Substitutions in an antibody Fv modelled against a caspase-1-A-like protein

The binder covered a mostly helical surface that joins a stretch near the start of the target sequence to its C-terminal helices and short tail, mixing charged side chains with nonpolar ones. The target was a caspase-1-A-like protein from Acipenseroidei, the sturgeons and paddlefishes, and the sequence may represent a single domain of it.

Target sequence: MYLFSHAVFFSVCRSSQPPVQRLMAMRKDFIEGVNVSVIGSLLDDLLQIRVLNDSEVEAVKQGETCTSAKARNLIDMVRKKGSEASKALLSKLEKRDPMFYKSLETV

Starting Fv, heavy and light variable domains: VH: EVQLQESGPSLVKPSQTLSLTCSVTGVSVTIYAMNWIRKFPGNKFEYMGYIGFSGSTRYNPSLKSRISFTRDTSKNQFYLKLNSVTTEDTATYYCAILRKGIWGAGTTVTVSS VL: DVVMTQSPVSLPVSLGDQASISCRSSQSLLFSNGYNLLHWFLQKPGQSPKLLIYKASNRASGVPDRFSGSGSGTDFTFKISRVEAEDLGVYFCFQTLNNPITFGGGTKLEIK

In silico complex, binder last:
Amino acid sequence: MYLFSHAVFFSVCRSSQPPVQRLMAMRKDFIEGVNVSVIGSLLDDLLQIRVLNDSEVEAVKQGETCTSAKARNLIDMVRKKGSEASKALLSKLEKRDPMFYKSLETV
Amino acid sequence: EVQLQESGPSLVKPSQTLSLTCSVTGVSVTIYAMNWIRKFPGNKFEYMGYIGFSGSTRYNPSLKSRISFTRDTSKNQFYLKLNSVTTEDTATYYCAILRKGIWGAGTTVTVSS
Amino acid sequence: DVVMTQSPVSLPVSLGDQASISCRSSQSLLFSNGYNLLHWFLQKPGQSPKLLIYKASNRASGVPDRFSGSGSGTDFTFKISRVEAEDLGVYFCFQTLNNPITFGGGTKLEIK
């Protein structure tokens, strides 16, 4: 993990990659705005491509009671898995709810 | 701290292409959608479009035939080209990250013979 | 395009008064997630636009609580509870639900 970029002193790796940063930037609006049916579809998609395993899918489905809590668990779990997982969530969200995705991308 | 700064010509002749640059500091141009908006004399704002964080573009349909956006991620800049300008394109041009409420200072462009 | 109609065009006030600005849209701005994608900003002479209210009723970071927004669907209101000299300028509403994004014509807040 980098504490400094390109400084005279030693650099460590960057704290996050662009797909992870994009999920962080949209985090609040994703949690507040995603509907529960889209969460279910995203879980199915991410399970199929093995970004999430069965235990992680169940944690979102059954470990939380309200939509915003499910959304929070999902986006936080995926962004913590890194760049490829974050890219996958962005791609699947665009397919599943393209108008919502555009609202998160623009404004 | 995120900042945006517009640059380009202040005077363009009719029928020419207007080219503007937005220089971005404090965040990569690939994280948020980057917008162009212009303000005409008389307090009339017009949205021109955006280049999304994926690099895809979306334009105001009224400008679609004349406008294009590009970006250079290595320079952390994004660009507007507006072809075939007329005096009706005289305006102050802003770049913005609307999602963050961050606007550049604006650059005034006059289209005149 | 969604037409955004602001009223009044000019709003003279005394310092300390309440100010109220109306914005109407030609189409509903209520998105499927329950939010109204209607926002308010201020532009003072020679300055960049400053976002004040987003999603109809949420204050942007650093915006004093004397500023508020309300409304839903097609009718929205922006209020300043006690006008201060620093509040003078032109206020605009804009919508982000439909492409293109469209703006109101502006309301100039000025001292009587």

All structures were computed, and the effect of each substitution was inferred from a prediction of the interface rather than measured. Numbering runs sequentially along each chain. Binder residues are labelled heavy or light, and unlabelled residues belong to the target. Each variant was made from the parent, the best design up to that point, and compared with it. The starting Fv had no reliably predicted position on the target.

Heavy Y50A/F53Y, both in CDR-H2, ranked worse than the parent. The variant removed one aromatic ring and added a hydroxyl to another. Neither design docked convincingly, so no contact could account for the difference, and the starting Fv remained the parent.

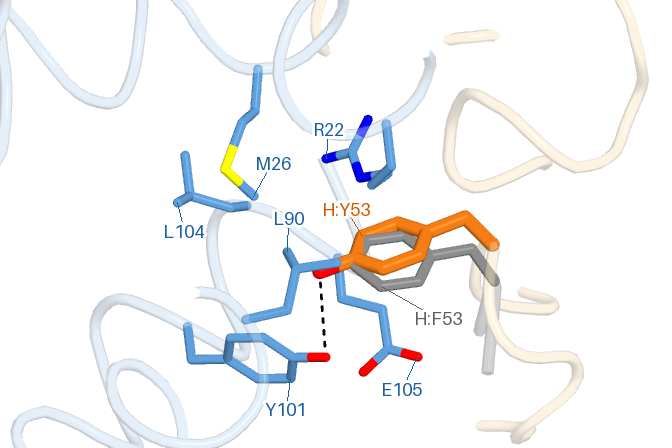
Heavy F53Y near target R22, M26, L90, Y101, L104 and E105, with the old side chain in gray, the new one in orange and target residues in blue. Dashes in these pictures mark polar contacts in a single prediction; only those that persist from model to model count as bonds in the text.

With light Y54E/T96V, predicted binding was weaker. A framework aromatic became an acid, and a CDR-L3 threonine exchanged its hydroxyl for a methyl group. The placement was still too uncertain to interpret, and both substitutions were dropped.

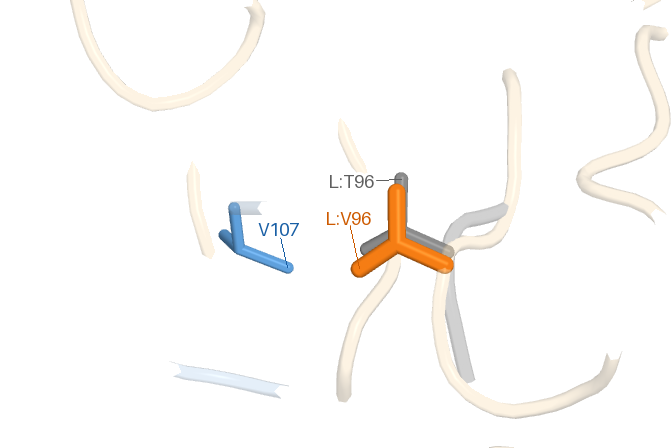
Light T96V shown with target V107.

Heavy Y32M/A33I ranked worse and was set aside. It put a flexible chain in place of a CDR-H1 ring and enlarged the small residue next door. Once more there was no trustworthy complex from which to read a cause.

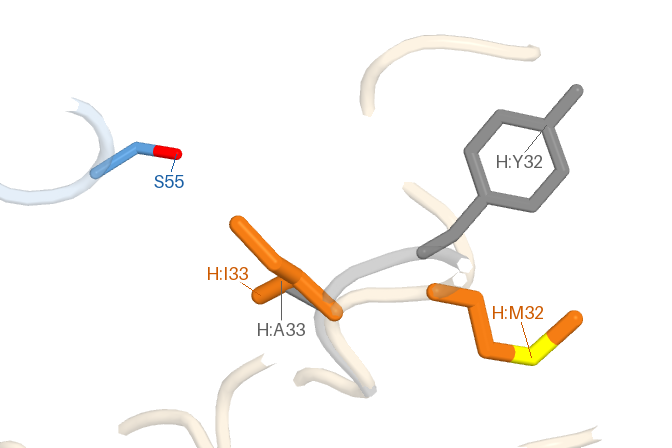
Heavy Y32M/A33I near target S55, with the old binder overlaid on the variant's pose.

Heavy R99K with light Y35F was expected to enhance affinity. The Fv now took up a well-defined position. In CDR-H3, heavy K99 formed a salt bridge with D29, hydrogen bonded to the backbone of L104 and lay against V107. In CDR-L1, light F35 rested against E32. Lysine keeps the positive charge of arginine on a smaller tip, which may have fitted better between the acid and the target's tail, while phenylalanine offers a ring with no hydroxyl to accommodate. The gain could not be divided between them, and both passed into the new parent.

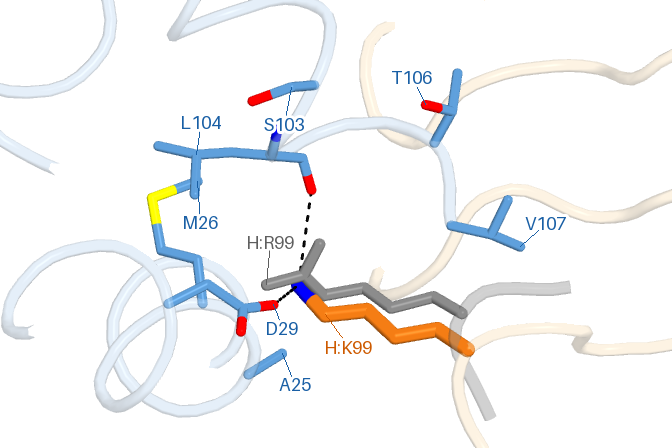
Heavy R99K among target A25, M26, D29, S103, L104, T106 and V107.

Heavy A33E/Y50F ranked far worse. In the parent, heavy A33 in CDR-H1 sat against E105 and heavy Y50 in CDR-H2 against T106, but the variant lost that defined arrangement. A larger, negatively charged side chain beside E105 would plausibly both crowd and repel it, although removal of the tyrosine hydroxyl may also have mattered. The parent was retained.

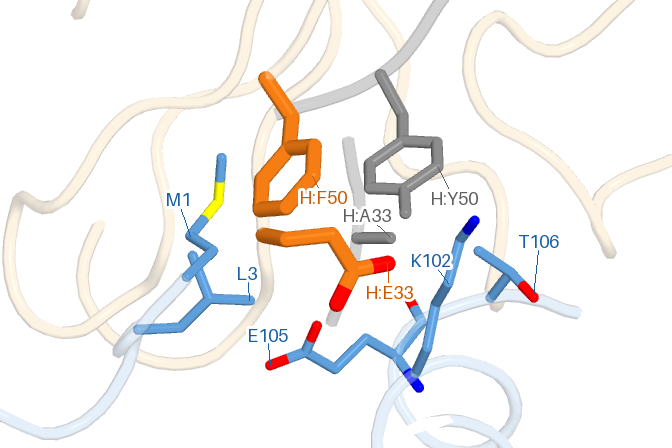
Heavy A33E/Y50F shown with target M1, L3, K102, E105 and T106.

Predicted binding was much weaker for heavy Y32I/L98F. Heavy Y32 had covered A25, and heavy L98 in CDR-H3 had met V107. After the substitutions the Fv could no longer be placed with confidence. Isoleucine may have failed to reach across A25 as the ring did, or phenylalanine may have been too bulky beside V107. Neither was tested alone, and neither was kept.

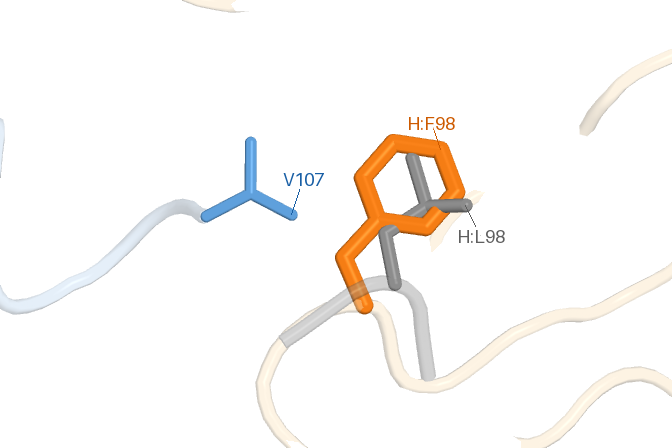
Heavy L98F beside target V107, with the variant superimposed on the parent's pose.

The single substitution heavy S56K ranked better. The CDR-H2 serine had only grazed E105, and the lysine made no persistent contact with the target, so direct contacts did not explain the gain. A positive charge in the neighbourhood of E94 and E105 may have helped at a distance. Heavy K56 was carried forward.

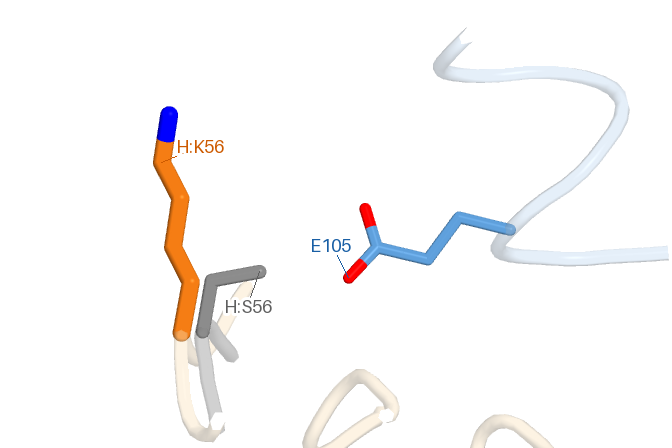
Heavy S56K shown with target E105.

Heavy S54K, in the same loop, was expected to reduce affinity. The serine had made slight contact with E105, whereas the lysine formed a salt bridge with E94, and heavy R58 lost its contact with K102. The new ion pair evidently did not bring a net gain, perhaps because an exposed salt bridge pays little and the longer side chain disturbed the loop. Heavy S54 stayed.

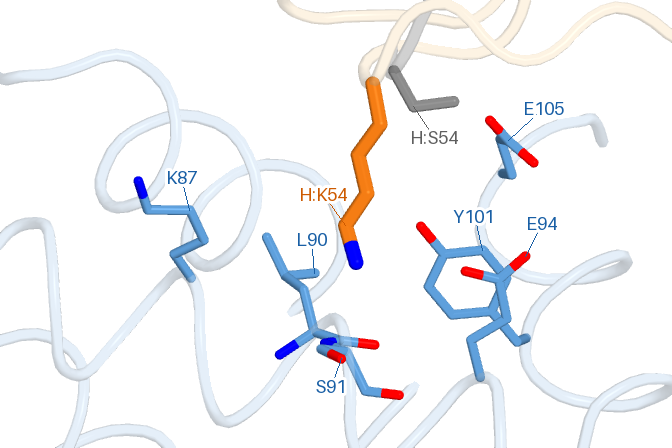
Heavy S54K near target K87, L90, S91, E94, Y101 and E105.

Light L37M/N98H gave stronger predicted binding. Neither original residue had made a lasting contact, and their replacements only brushed the target, light M37 in CDR-L1 at S103 and V107, and light H98 in CDR-L3 at K102. The clearer changes were in the heavy chain. Heavy Y50 gained a hydrogen bond to E105, and heavy R58 no longer lay against K102, which separated two positive charges. The benefit may therefore have come from a small resettling of the interface. The pair joined the parent.

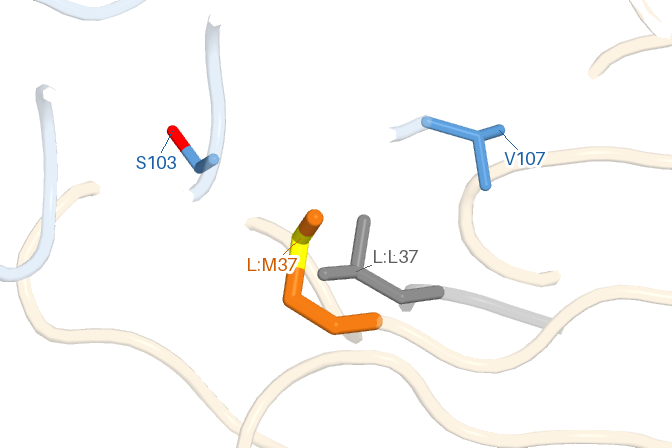
Light L37M beside target S103 and V107.

Heavy F53I with light H98S ranked worse and was not adopted. Heavy F53 in CDR-H2 had nestled among R22, M26, Y101 and E105, with backbone hydrogen bonds to R22 and E105. Isoleucine kept side-chain contact with R22 and Y101 and the backbone bond to E105, while heavy T30 gained a hydrogen bond to R22. Light S98 still skimmed K102. Elsewhere, heavy Y50 lost both its hydrogen bond and its packing with E105, light N33 lost its bond to the G33 backbone, and heavy R58 again came close to the like charge of K102.

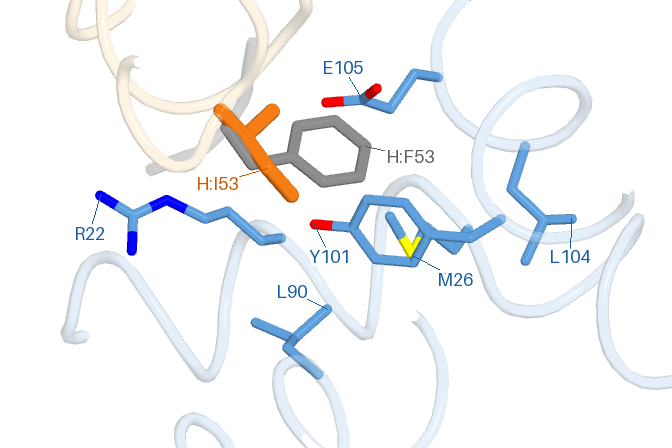
Heavy F53I among target R22, M26, L90, Y101, L104 and E105.

Heavy F53I by itself ranked about the same as the parent, which was left in place. The isoleucine gave up the ring's contact with M26 but reached L90, alongside R22 and Y101, and heavy T30 again bonded to R22. Heavy Y50 lost its packing against E105 but kept the hydrogen bond. This pocket thus appeared to accept an aliphatic side chain as well as an aromatic one. The comparison also pointed to light H98S, alone or in combination with heavy F53I, as the source of the preceding loss.

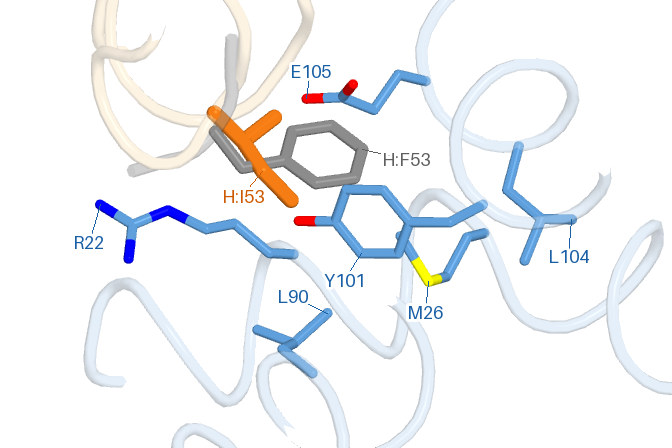
Heavy F53I as a single substitution, with target R22, M26, L90, Y101, L104 and E105.

Light F31V/S32A, in CDR-L1, was expected to reduce affinity sharply. Light F31 had lain across M99 and F100, and light S32 had just reached N35. Neither smaller replacement held any contact, and heavy R58 was once more near K102. Uncovering the nonpolar M99 and F100 patch seemed the likelier cause, though the serine substitution was not tested separately. The parent kept both residues.

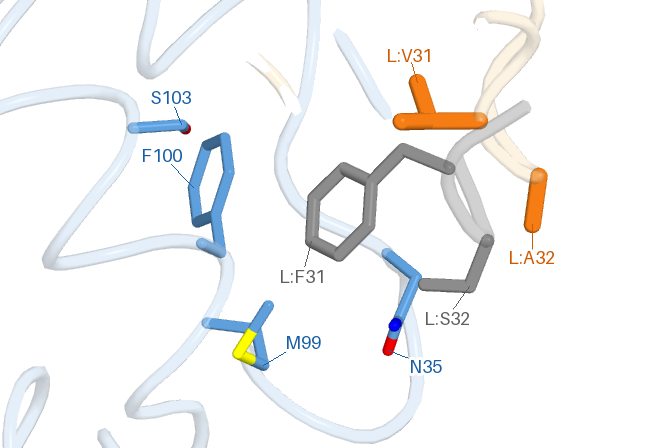
Light F31V/S32A near target N35, M99, F100 and S103.

Heavy A33G/T57A ranked better and became the parent. Where the alanine had pressed against E105, heavy G33 made a backbone-to-backbone hydrogen bond with it. Heavy F53 extended its contacts to L90 and L104, while a salt bridge between heavy K56 and E94, present in the immediate parent, disappeared. Removing a methyl group may have let CDR-H1 approach the target more closely, consistent with the poor showing of both variants that enlarged heavy position 33. Position 57 in CDR-H2 had no stable contact as either residue, but an indirect contribution could not be excluded.

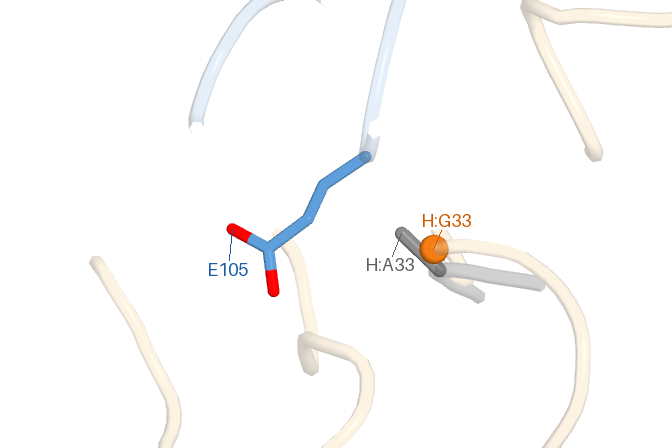
Heavy A33G beside target E105.

For heavy F53Y, predicted binding was far weaker. The tyrosine preserved most of the ring's contacts, but packing against L104 gave way to a hydrogen bond with its backbone, and the backbone bond to R22 was lost. Across the interface, light T96 lost its hydrogen bond to the V107 backbone. Since isoleucine had been tolerated in an earlier parent, the trouble was probably the added length and polarity of the hydroxyl in a largely nonpolar pocket, which may have displaced the target's tail. Phenylalanine was retained.

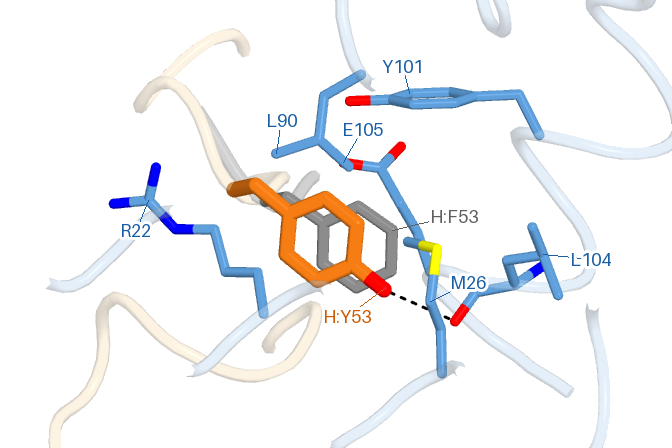
Heavy F53Y among target R22, M26, L90, Y101, L104 and E105.

Heavy G52Y with light H98W ranked much worse and was rejected. Heavy G52 in CDR-H2 had been in marginal contact with E105, as had light H98 with K102, and with large rings at both positions the predicted complex became unreliable. A glycine so near the target may leave no room for a side chain, but the tryptophan could also have been responsible.

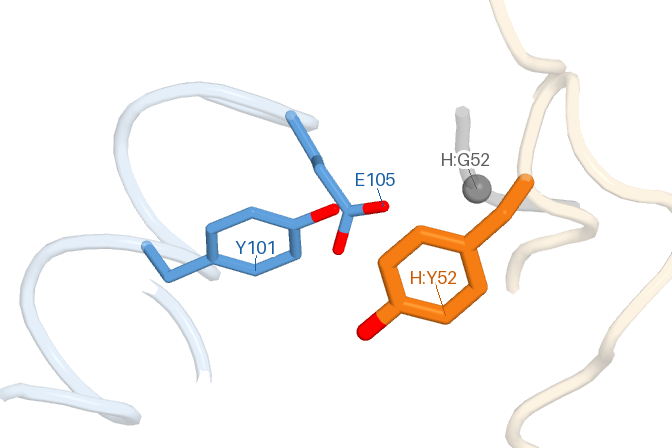
Heavy G52Y near target Y101 and E105, with the variant superimposed on the parent's pose.

The best design overall carried heavy A33G/S56K/T57A/R99K and light Y35F/L37M/N98H. It ranked far better than the starting Fv, and its interface was predicted with confidence.

Final Fv: VH: EVQLQESGPSLVKPSQTLSLTCSVTGVSVTIYGMNWIRKFPGNKFEYMGYIGFSGKARYNPSLKSRISFTRDTSKNQFYLKLNSVTTEDTATYYCAILKKGIWGAGTTVTVSS VL: DVVMTQSPVSLPVSLGDQASISCRSSQSLLFSNGFNMLHWFLQKPGQSPKLLIYKASNRASGVPDRFSGSGSGTDFTFKISRVEAEDLGVYFCFQTLHNPITFGGGTKLEIK

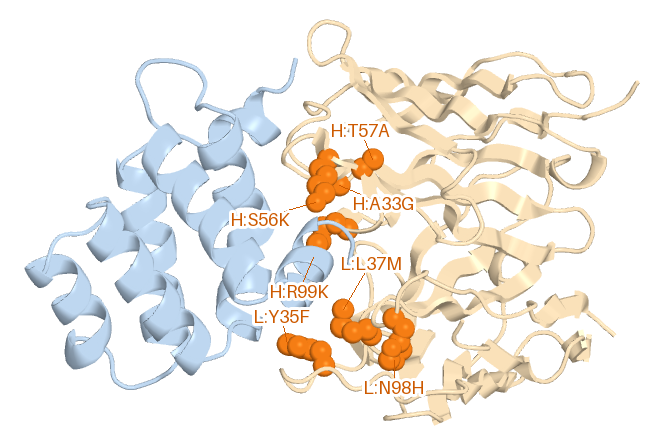
The whole final complex, with the target in pale blue, the binder in pale orange and side chains that differ from the start as orange spheres.

On this target, the predictions favored a close hold on the C-terminal residues. E105 was met by the backbones of heavy G33 and F53 and the side chain of heavy Y50, and V107 by heavy L98 and light H39 and T96. Heavy K99 tied this tail to the earlier helix, bonding to the backbones of S103 and T106 and pairing with D29. Basic side chains also paired light K55 with D29 and heavy R58 with E94, and lysine was preferred to serine at heavy 56. Around this core, the favored designs had a nonpolar residue at heavy 53 for the pocket bordered by R22, L90 and Y101, and aromatic rings at heavy 32 over A25, light 31 over M99 and F100, and light 35 against E32. Histidine was the best residue tried at light 98.

The predictions argued against tyrosine at heavy 53 and lysine at heavy 54, even though each made a new polar bond. With less certainty, because the substitutions came in pairs, they also disfavored bulk or negative charge at heavy 33, large rings at heavy 52 and heavy 98, and trimming the rings at heavy 32 and light 31.